# Engineering an antibody Fv against the ribonuclease P protein component

The target is the ribonuclease P protein component from Sulfuriferula.

Target sequence (residues cited without a prefix): MNIRYTFPRSCRLLKTDEYSSVFNFRCGKIGRFLNVYAKPNTNQAARLGIVVGKKQLRTAVARNLAKRIVRDVFRLQRHDLPALDYIVRVTKSFDKNESLLVRNELIHLLQKTKRCLNS

Starting Fv (heavy chain H: and light chain L:, each numbered sequentially): VH: EVQLVESGGGLVKPGGSLRLSCAASGFTVSKHFMHWVRQAPGKGLEWVSSINAEGDRTYYADSVKGRFTISRDNSGNSLFLQMNSLRVEDTAVYYCARENLTFLEDDEFEETFNWGQGTLVTVSS VL: QSVLTQTPSASGTPGQRVTISCSGSRSDFEYLEIYWFQQFPGAAPQLLIYRDTDRASGVPARFSGSKSDTSASLAISGLRSEDEAHYYCAADPFGDSPWVFGGGTKVTVL

Computed backbone of the complex, before any changes:
């Protein structure tokens, strides 16, 4: 059976109420560039929401770069993640030269927030 | 209008028990992270306990862990703090508080933190 | 467990700018988001500032928050007699203790 590394709409948080619900669960891990929040869901699969505020990342190019990195990492990791609704909040700007650091941080934070499933 | 009204405070001897209540109106308790925060006379604020919206996770300060129990009644829209094995250092005004974060379009937040008026607990011989 | 340290008092005359500081003893302070509460004598606290810099609804613009890697500040510009109160910084360190409060700063208007 082939593993698919796609990022379908069913794996996305779409409504602001879904974001609010995850934030108000108050389970997460803080990193240098990213905060990851997670809440158990009933969808039997990991889902992703991304928050990139204009105060932290002032240009559309910077915001689009950040979103692309987060989606790419999540798309490749999601089959190993539990059924949590994840929010990745980008809290510090970074340039293209820091992309690998941000990717590695996100992988680490996704592993650390697996605890939100059981506690 | 969000309102929180604490009750159940009073005078109690060391080793005794009290149960505090917080009646909520203007919102649904089971949709929010709820807190108890206390303030000893002439002192600062100290977080005591919290319960999440789902009610399946509870949190306690080390100073009260094992003695205090937070709970809620969703049908009565109320929050409770059961306080056992009370000590003189538990003397304080106890506040009920609601925490809320609303995520807005354009990746903005609106946060509120609503407090009741407090109820005084005095632990004295 | 995180500890937030505040200067215990500050004062000014009407119209002056008063600044209150808040610092943490933990190496991860730069990652914390700092909240500020105002408490008048005999009253419950009220939220002033959340997430370092954002004013709660209804809070006048003369209240402003700022954050560096090692400290956070609340500034009151155009000080008024009704600003005389205790001010607490607070943070959610994400762990076993959802909230930590500083010891408070009494602001006196001379």
């Amino acid at each position: 059976m082939n593993i698919r590394y796609t990022f379908p709409r069913s794996c996305r948080l779409l409504k602001t109420d879904e974001y609010s619900s995850v934030f108000n669960f108050r389970c997460g891990k803080i990193g240098r560039f990213l905060n990851v929040y997670a809440k158990p869901n009933t969808n039997q699969a990991a889902r992703l929401g991304i928050v990139v505020g204009k105060k932290q990342l002032r240009t559309a190019v910077a915001r689009n770069l950040a979103k692309r990195i987060v989606r790419d990492v999540f798309r490749l990791q999601r089959h190993d993640l539990p059924a949590l609704d994840y929010i990745v909040r980008v809290t510090k700007s970074f340039d293209k030269n820091e992309s690998l650091l941000v990717r590695n941080e996100l992988i680490h934070l996704l592993q650390k927030t697996k605890r939100c499933l059981n506690s | 209008e969000v309102q929180l009204v604490e009750s159940g405070g009073g005078l109690v001897k060391p080793g005794g028990s009290l149960r505090l209540s917080c009646a909520a109106s203007g919102f649904t308790v089971s949709k929010h992270f709820m807190h108890w925060v206390r303030q000893a006379p002439g002192k600062g604020l100290e977080w005591v306990s919290s319960i999440n919206a789902e009610g399946d996770r509870t949190y306690y300060a080390d100073s009260v862990k094992g003695r205090f129990t937070i709970s809620r009644d969703n049908s009565g829209n109320s929050l409770f703090l059961q306080m056992n094995s009370l000590r003189v250092e538990d003397t304080a005004v106890y506040y009920c508080a609601r925490e809320n974060l609303t995520f807005l379009e354009d990746d903005e937040f609106e946060e509120t933190f609503n407090w009741g008026q407090g109820t005084l607990v005095t632990v004295s011989s | 467990q995180s500890v937030l340290t505040q200067t215990p008092s500050a004062s000014g005359t009407p119209g002056q700018r008063v600044t209150i500081s808040c610092s943490g003893s933990r190496s991860d302070f730069e990652y914390l988001e700092i909240y500020w509460f105002q408490q008048f004598p005999g009253a419950a606290p009220q939220l002033l500032i959340y997430r370092d810099t954002d004013r709660a609804s209804g809070v006048p613009a003369r209240f402003s928050g700022s954050k560096s890697d090692t400290s956070a500040s609340l500034a009151i510009s155009g000080l008024r007699s009704e600003d005389e109160a205790h001010y607490y910084c607070a943070a959610d360190p994400f762990g076993d203790s959802p909230w930590v409060f500083g010891g408070g700063t009494k602001v006196t208007v001379l």

Structures and binding changes are all computed rather than measured, with outcomes reflecting how a structure prediction model rates each variant's interface.

## Round 1: L:F94G

L:F94, in CDR-L3, rests against target I30 and Y37. Replacing it with glycine gives a predicted loss, so the starting design remains the current lead. Glycine makes no lasting contact with the target, which suggests that the ring provides useful hydrophobic packing on these strand residues.

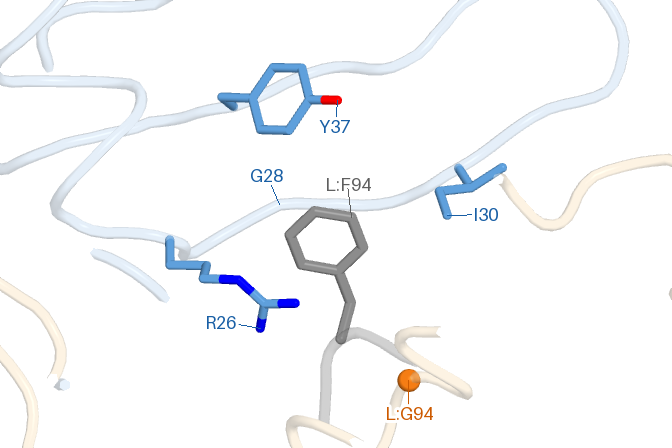
L:F94G near target R26, G28, I30 and Y37, with the old side chain in gray, the new one in orange and target residues in blue. These views use one predicted model apiece and draw its polar contacts as dashes; the description keeps to bonds found in a majority of the models.

## Round 2: H:L101T

In CDR-H3, H:L101 touches target F23, and its backbone hydrogen bonds to N24. Threonine here scores level with the current lead and is not kept. Both contacts survive: the backbone bond needs no particular side chain, and the small, branched threonine apparently covers F23 adequately.

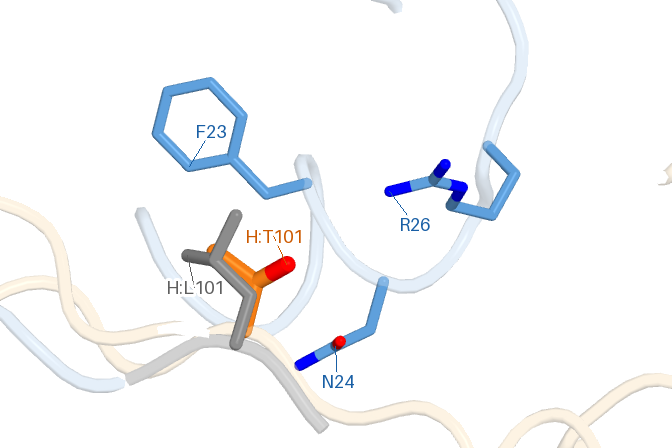
H:L101T beside target F23, N24 and R26.

## Round 3: H:L104I

This swap puts isoleucine in place of H:L104, a CDR-H3 residue that only grazes target T16. The variant ranks worse and is dropped. Isoleucine has no stable target contact, and nearby H:D107 loses both its packing against V51 and its hydrogen bond to the V52 backbone. Moving the side chain's branch closer to the backbone may reshape the loop.

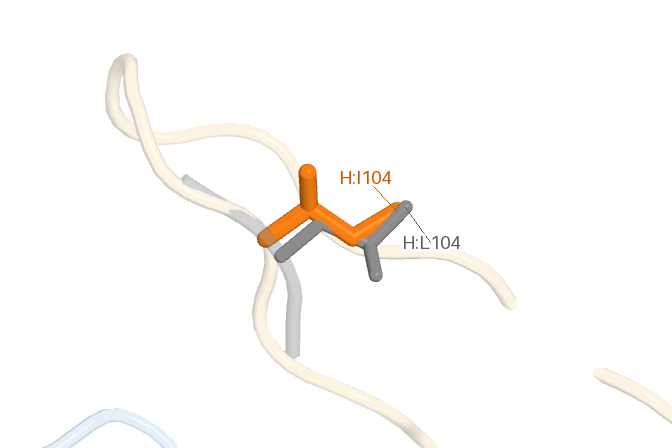
H:L104I, with no target residue close enough to be drawn.

## Round 4: H:L101Q

Glutamine replaces H:L101, the leucine that meets target F23 and bonds through its backbone to N24. The calculation disfavors the swap, and leucine stays. The same contacts persist, so they do not explain the loss. A long, polar amide may simply be a poorer neighbor for the F23 ring.

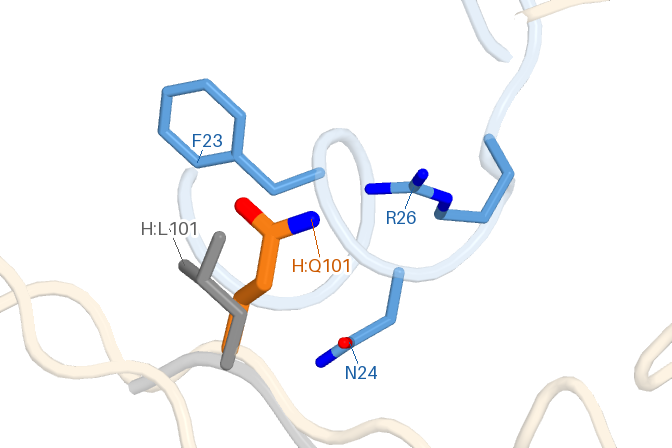
H:L101Q with target F23, N24 and R26.

## Round 5: H:H32Y

H:H32 lies in CDR-H1 and has no consistent contact with the target. With tyrosine in its place, the design outperforms the start in silico and becomes the current lead. Tyrosine does not engage the target either, although H:R57 gains a hydrogen bond to the backbone of target L117. The benefit is probably indirect, perhaps through better support of the binding loops.

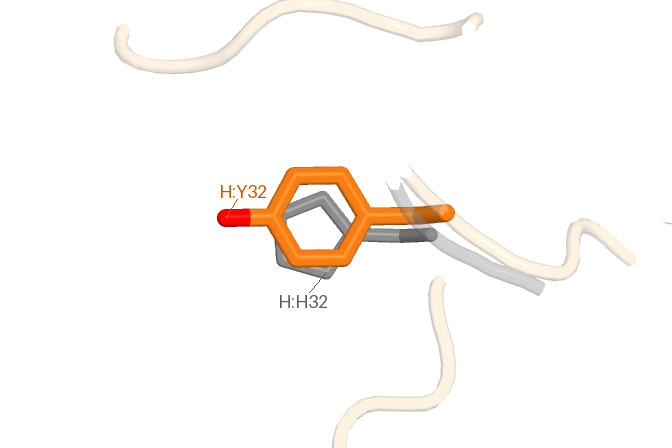
H:H32Y, with no target residue near enough to appear.

## Round 6: H:R57W

H:R57, in CDR-H2, lies against target F25 and S119 and hydrogen bonds to the backbone at C116 and L117. A swap to tryptophan leaves the ranking essentially unchanged, so arginine is retained.

The indole spreads over F25, C27, R115, C116, N118 and S119 but lacks those hydrogen bonds. H:N52 now touches F25 and bonds to its backbone, and H:A53 reaches N24, while H:E99 loses packing against R26 and H:F103 against S20. The gains and losses appear to cancel.

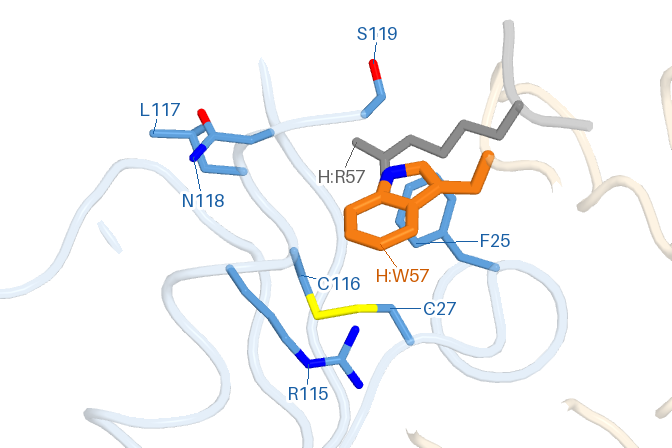
H:R57W among target F25, C27 and R115 through S119.

## Round 7: H:F109T

The ring of H:F109, in CDR-H3, sits against target F23 and R89. Threonine at this position scores far below the current lead and is discarded. It holds no steady contact, and new packing between L:R51 and R89 does not compensate. An aromatic ring can pair with both another ring and an arginine, whereas threonine is probably too short to reach either here.

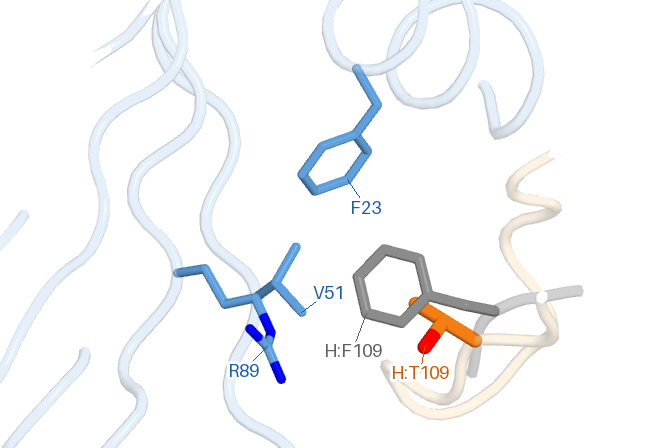
H:F109T near target F23, V51 and R89.

## Round 8: H:F109H

Histidine now takes the place of H:F109, next to target F23 and R89. The predicted loss is large, and phenylalanine stays. The model cannot place this variant with confidence, so no new contacts can be read. Ring shape alone seems insufficient when the ring is smaller and more polar.

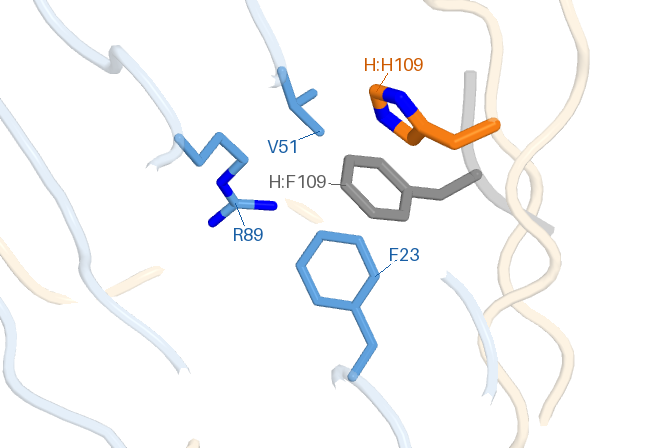
H:F109H with target F23, V51 and R89.

## Round 9: H:L101I

H:L101, with its contact to target F23 and backbone bond to N24, is changed to isoleucine. This swap is favored by the calculation and joins H:H32Y in the current lead.

Isoleucine makes the same contacts, and H:R57 loses its bond to L117, so the contacts do not account for the gain. One reading is that the site rewards both hydrophobicity and branching at the beta carbon. Isoleucine offers both, leucine and threonine mainly one each, and glutamine neither.

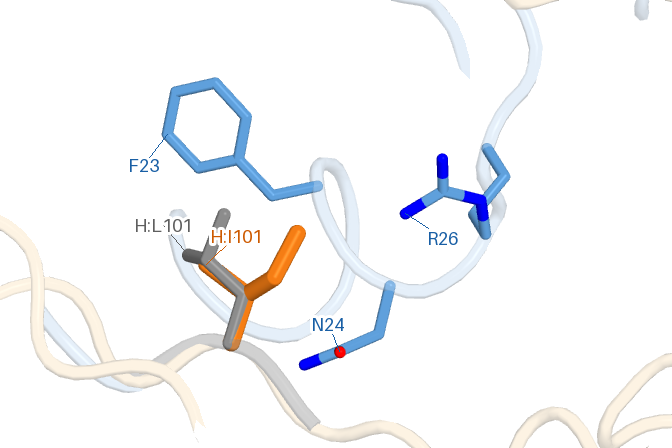
H:L101I next to target F23, N24 and R26.

## Round 10: L:F94G

The glycine swap returns in the current lead, where L:F94 touches target R26 as well as I30 and Y37. This time it ranks far worse, and it is again set aside. Glycine keeps none of these contacts. The penalty may exceed that of round 1 because the ring now has more packing to lose.

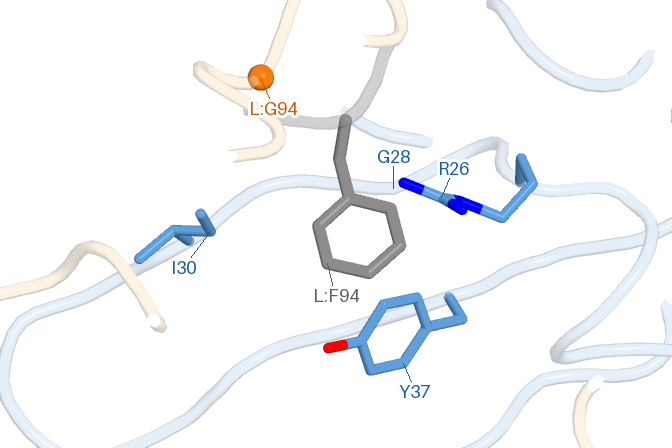
L:F94G alongside target R26, G28, I30 and Y37.

## Round 11: H:F109D

Aspartate replaces H:F109, putting a negative charge where the ring meets target F23 and R89. The variant is strongly disfavored and is not carried forward. No reliable bound arrangement emerges. Although aspartate could in principle pair with R89, the threonine, histidine and aspartate results together point to a need for a large nonpolar surface.

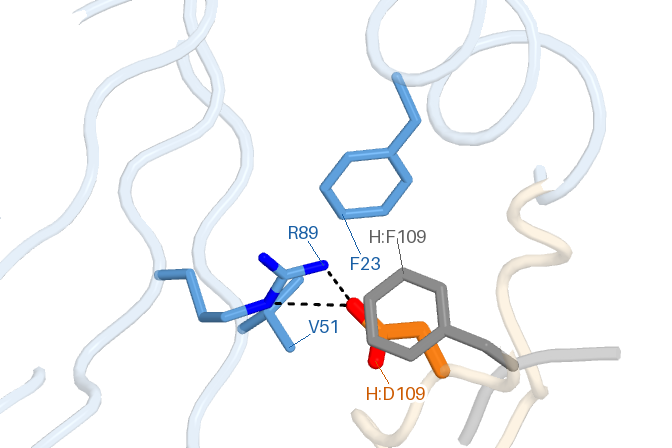
H:F109D beside target F23, V51 and R89.

## Round 12: H:F103L

H:F103, in CDR-H3, nestles among target T16, Y19, S20, F23 and V51, with a hydrogen bond from its backbone to S20. Leucine here underperforms in silico by a wide margin, leaving the current lead unchanged.

Leucine keeps Y19, F23, V51 and the backbone bond but no longer packs against T16 or S20. A new salt bridge from H:E108 to target K55 does not rescue it. Hydrophobicity alone is apparently not enough, and the site probably needs the breadth of the ring.

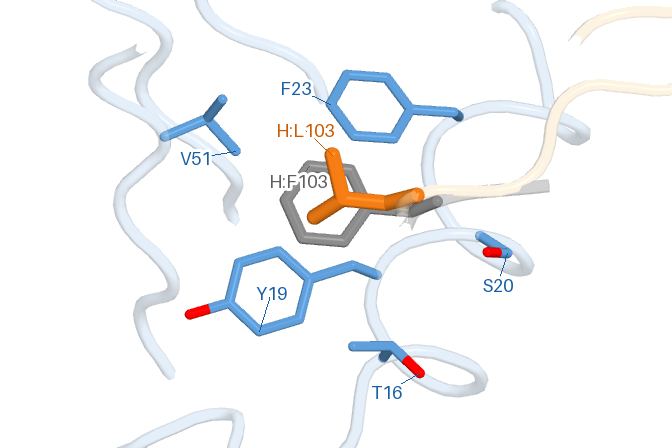
H:F103L among target T16, Y19, S20, F23 and V51.

## Round 13: L:F94H

This round exchanges L:F94, which contacts target R26, I30 and Y37, for histidine. The result scores below the current lead and is dropped. Histidine retains only the I30 packing, while its backbone gains a hydrogen bond to R115. The polar ring seems to do part of phenylalanine's job, consistent with a milder loss than glycine gives in the same background.

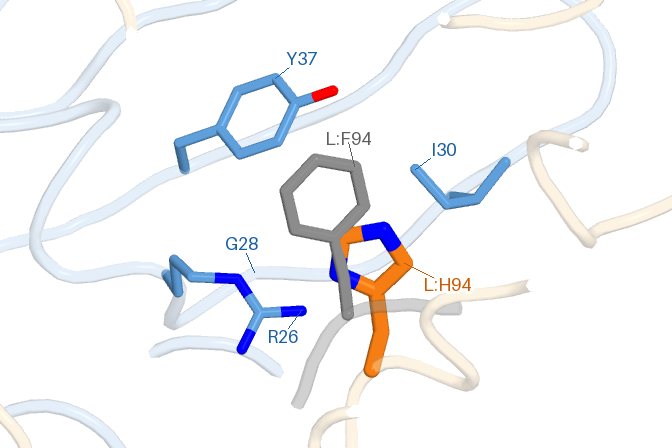
L:F94H near target R26, G28, I30 and Y37.

## Round 14: L:G95I

L:G95, in CDR-L3, only brushes target R26, G28 and R115. Swapping in isoleucine brings neither a predicted gain nor a loss, so glycine remains. The new side chain leans on C27 and R115, while L:F94 trades its contact with R26 for one with G28. That shift may offset the added packing.

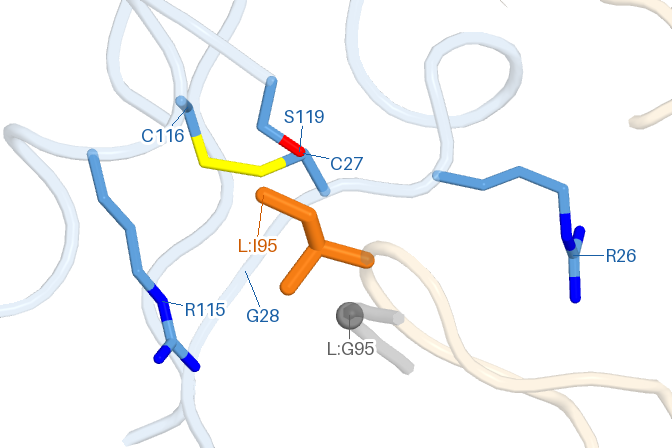
L:G95I with target R26, C27, G28, R115, C116 and S119.

## Round 15: H:F103N

Asparagine is substituted for H:F103 in the site formed by target T16, Y19, S20, F23 and V51. A large predicted loss follows, and the swap is rejected. The model settles on no trustworthy pose. Taken with the leucine result, this suggests that a small amide lacks both the size and the nonpolar face suited to the site.

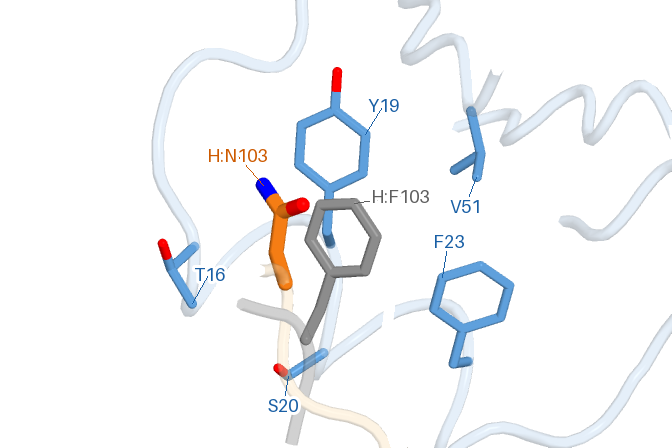
H:F103N beside target T16, Y19, S20, F23 and V51.

## Round 16: H:D107L

H:D107, in CDR-H3, lies along target V51 and V52 and hydrogen bonds to the V52 backbone. With leucine here, the design ranks far worse, so aspartate is kept. Leucine gives up those contacts and touches Y19 instead. Its side chain cannot form hydrogen bonds, so the loop probably loses a polar anchor.

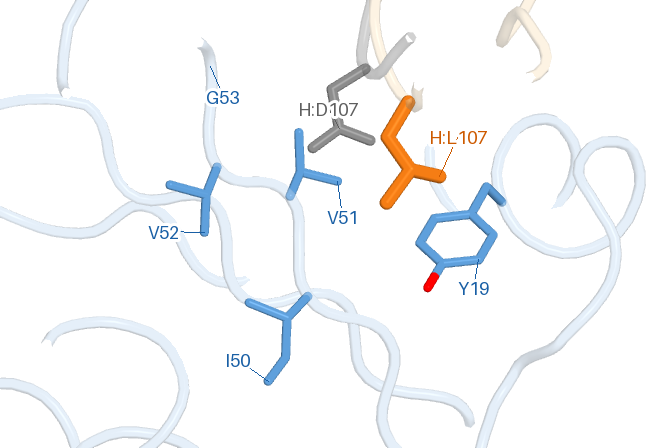
H:D107L near target Y19, I50, V51, V52 and G53.

## Round 17: L:G95Q

Glutamine replaces L:G95, which has only glancing contact with target R26, G28 and R115. The variant scores above the current lead and takes its place. Glutamine itself merely skims R26, but H:D107 exchanges its bond to the V52 backbone for a salt bridge with R89. The gain may come from this indirect adjustment. Removing glycine's flexibility is unlikely to be the whole reason, since isoleucine does that too.

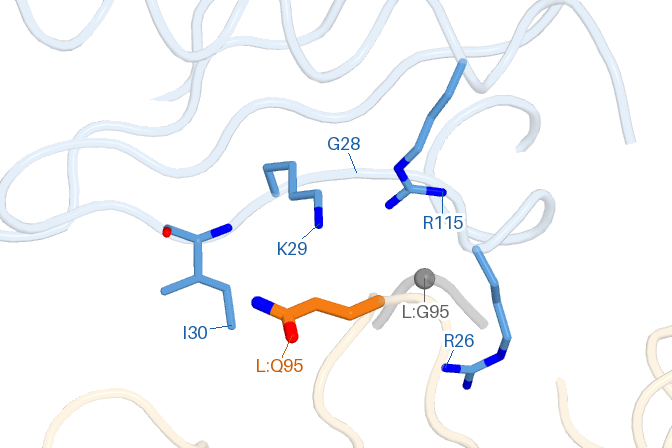
L:G95Q with target R26, G28, K29, I30 and R115.

## H:H32Y, H:L101I and L:G95Q together

The best design carries these three swaps. It ranks far better than the start, and its interface is predicted with confidence.

Final sequence: VH: EVQLVESGGGLVKPGGSLRLSCAASGFTVSKYFMHWVRQAPGKGLEWVSSINAEGDRTYYADSVKGRFTISRDNSGNSLFLQMNSLRVEDTAVYYCARENITFLEDDEFEETFNWGQGTLVTVSS VL: QSVLTQTPSASGTPGQRVTISCSGSRSDFEYLEIYWFQQFPGAAPQLLIYRDTDRASGVPARFSGSKSDTSASLAISGLRSEDEAHYYCAADPFQDSPWVFGGGTKVTVL

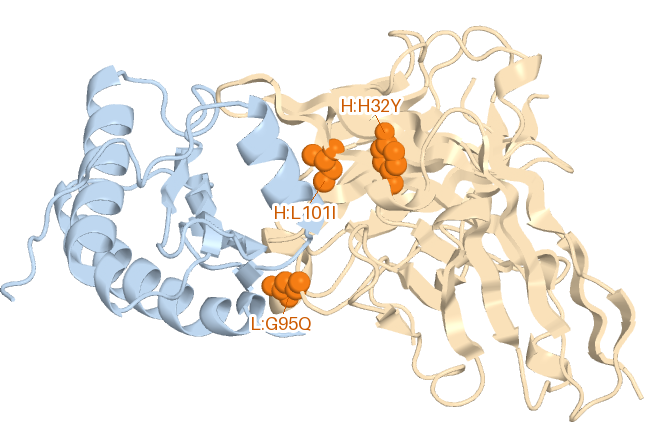
The final complex, with the target in pale blue, the binder in pale orange and the side chains that differ from the start as orange spheres.

## What the predictions favor for this target

The predictions favor an interface carried by phenylalanines: H:F103 against target T16, Y19, F23 and V51, H:F109 against F23 and R89, and L:F94 against R26 and Y37. Every smaller or more polar replacement tried at these positions is disfavored, even leucine at H:103.

Charged partners surround this core. Aspartate is preferred to leucine at H:107, where it can bond to the target backbone or pair with R89. The final model also pairs H:E99 and L:D92 with R26, L:E33 with R89, H:E54 with K39 and L:D96 with R115. Acidic side chains thus appear to suit this basic surface, although no swap tests those other pairs.

The predicted gains come from subtler positions: a beta-branched hydrophobic residue at H:101, tyrosine at H:32 and glutamine at L:95, none of which adds a firm target contact of its own. Extra packing from tryptophan at H:57 or isoleucine at L:95 brings no computed advantage. The calculation favors keeping the aromatic core and its acidic anchor intact, avoiding glutamine at H:101 and isoleucine at H:104, and refining the residues around the main contacts.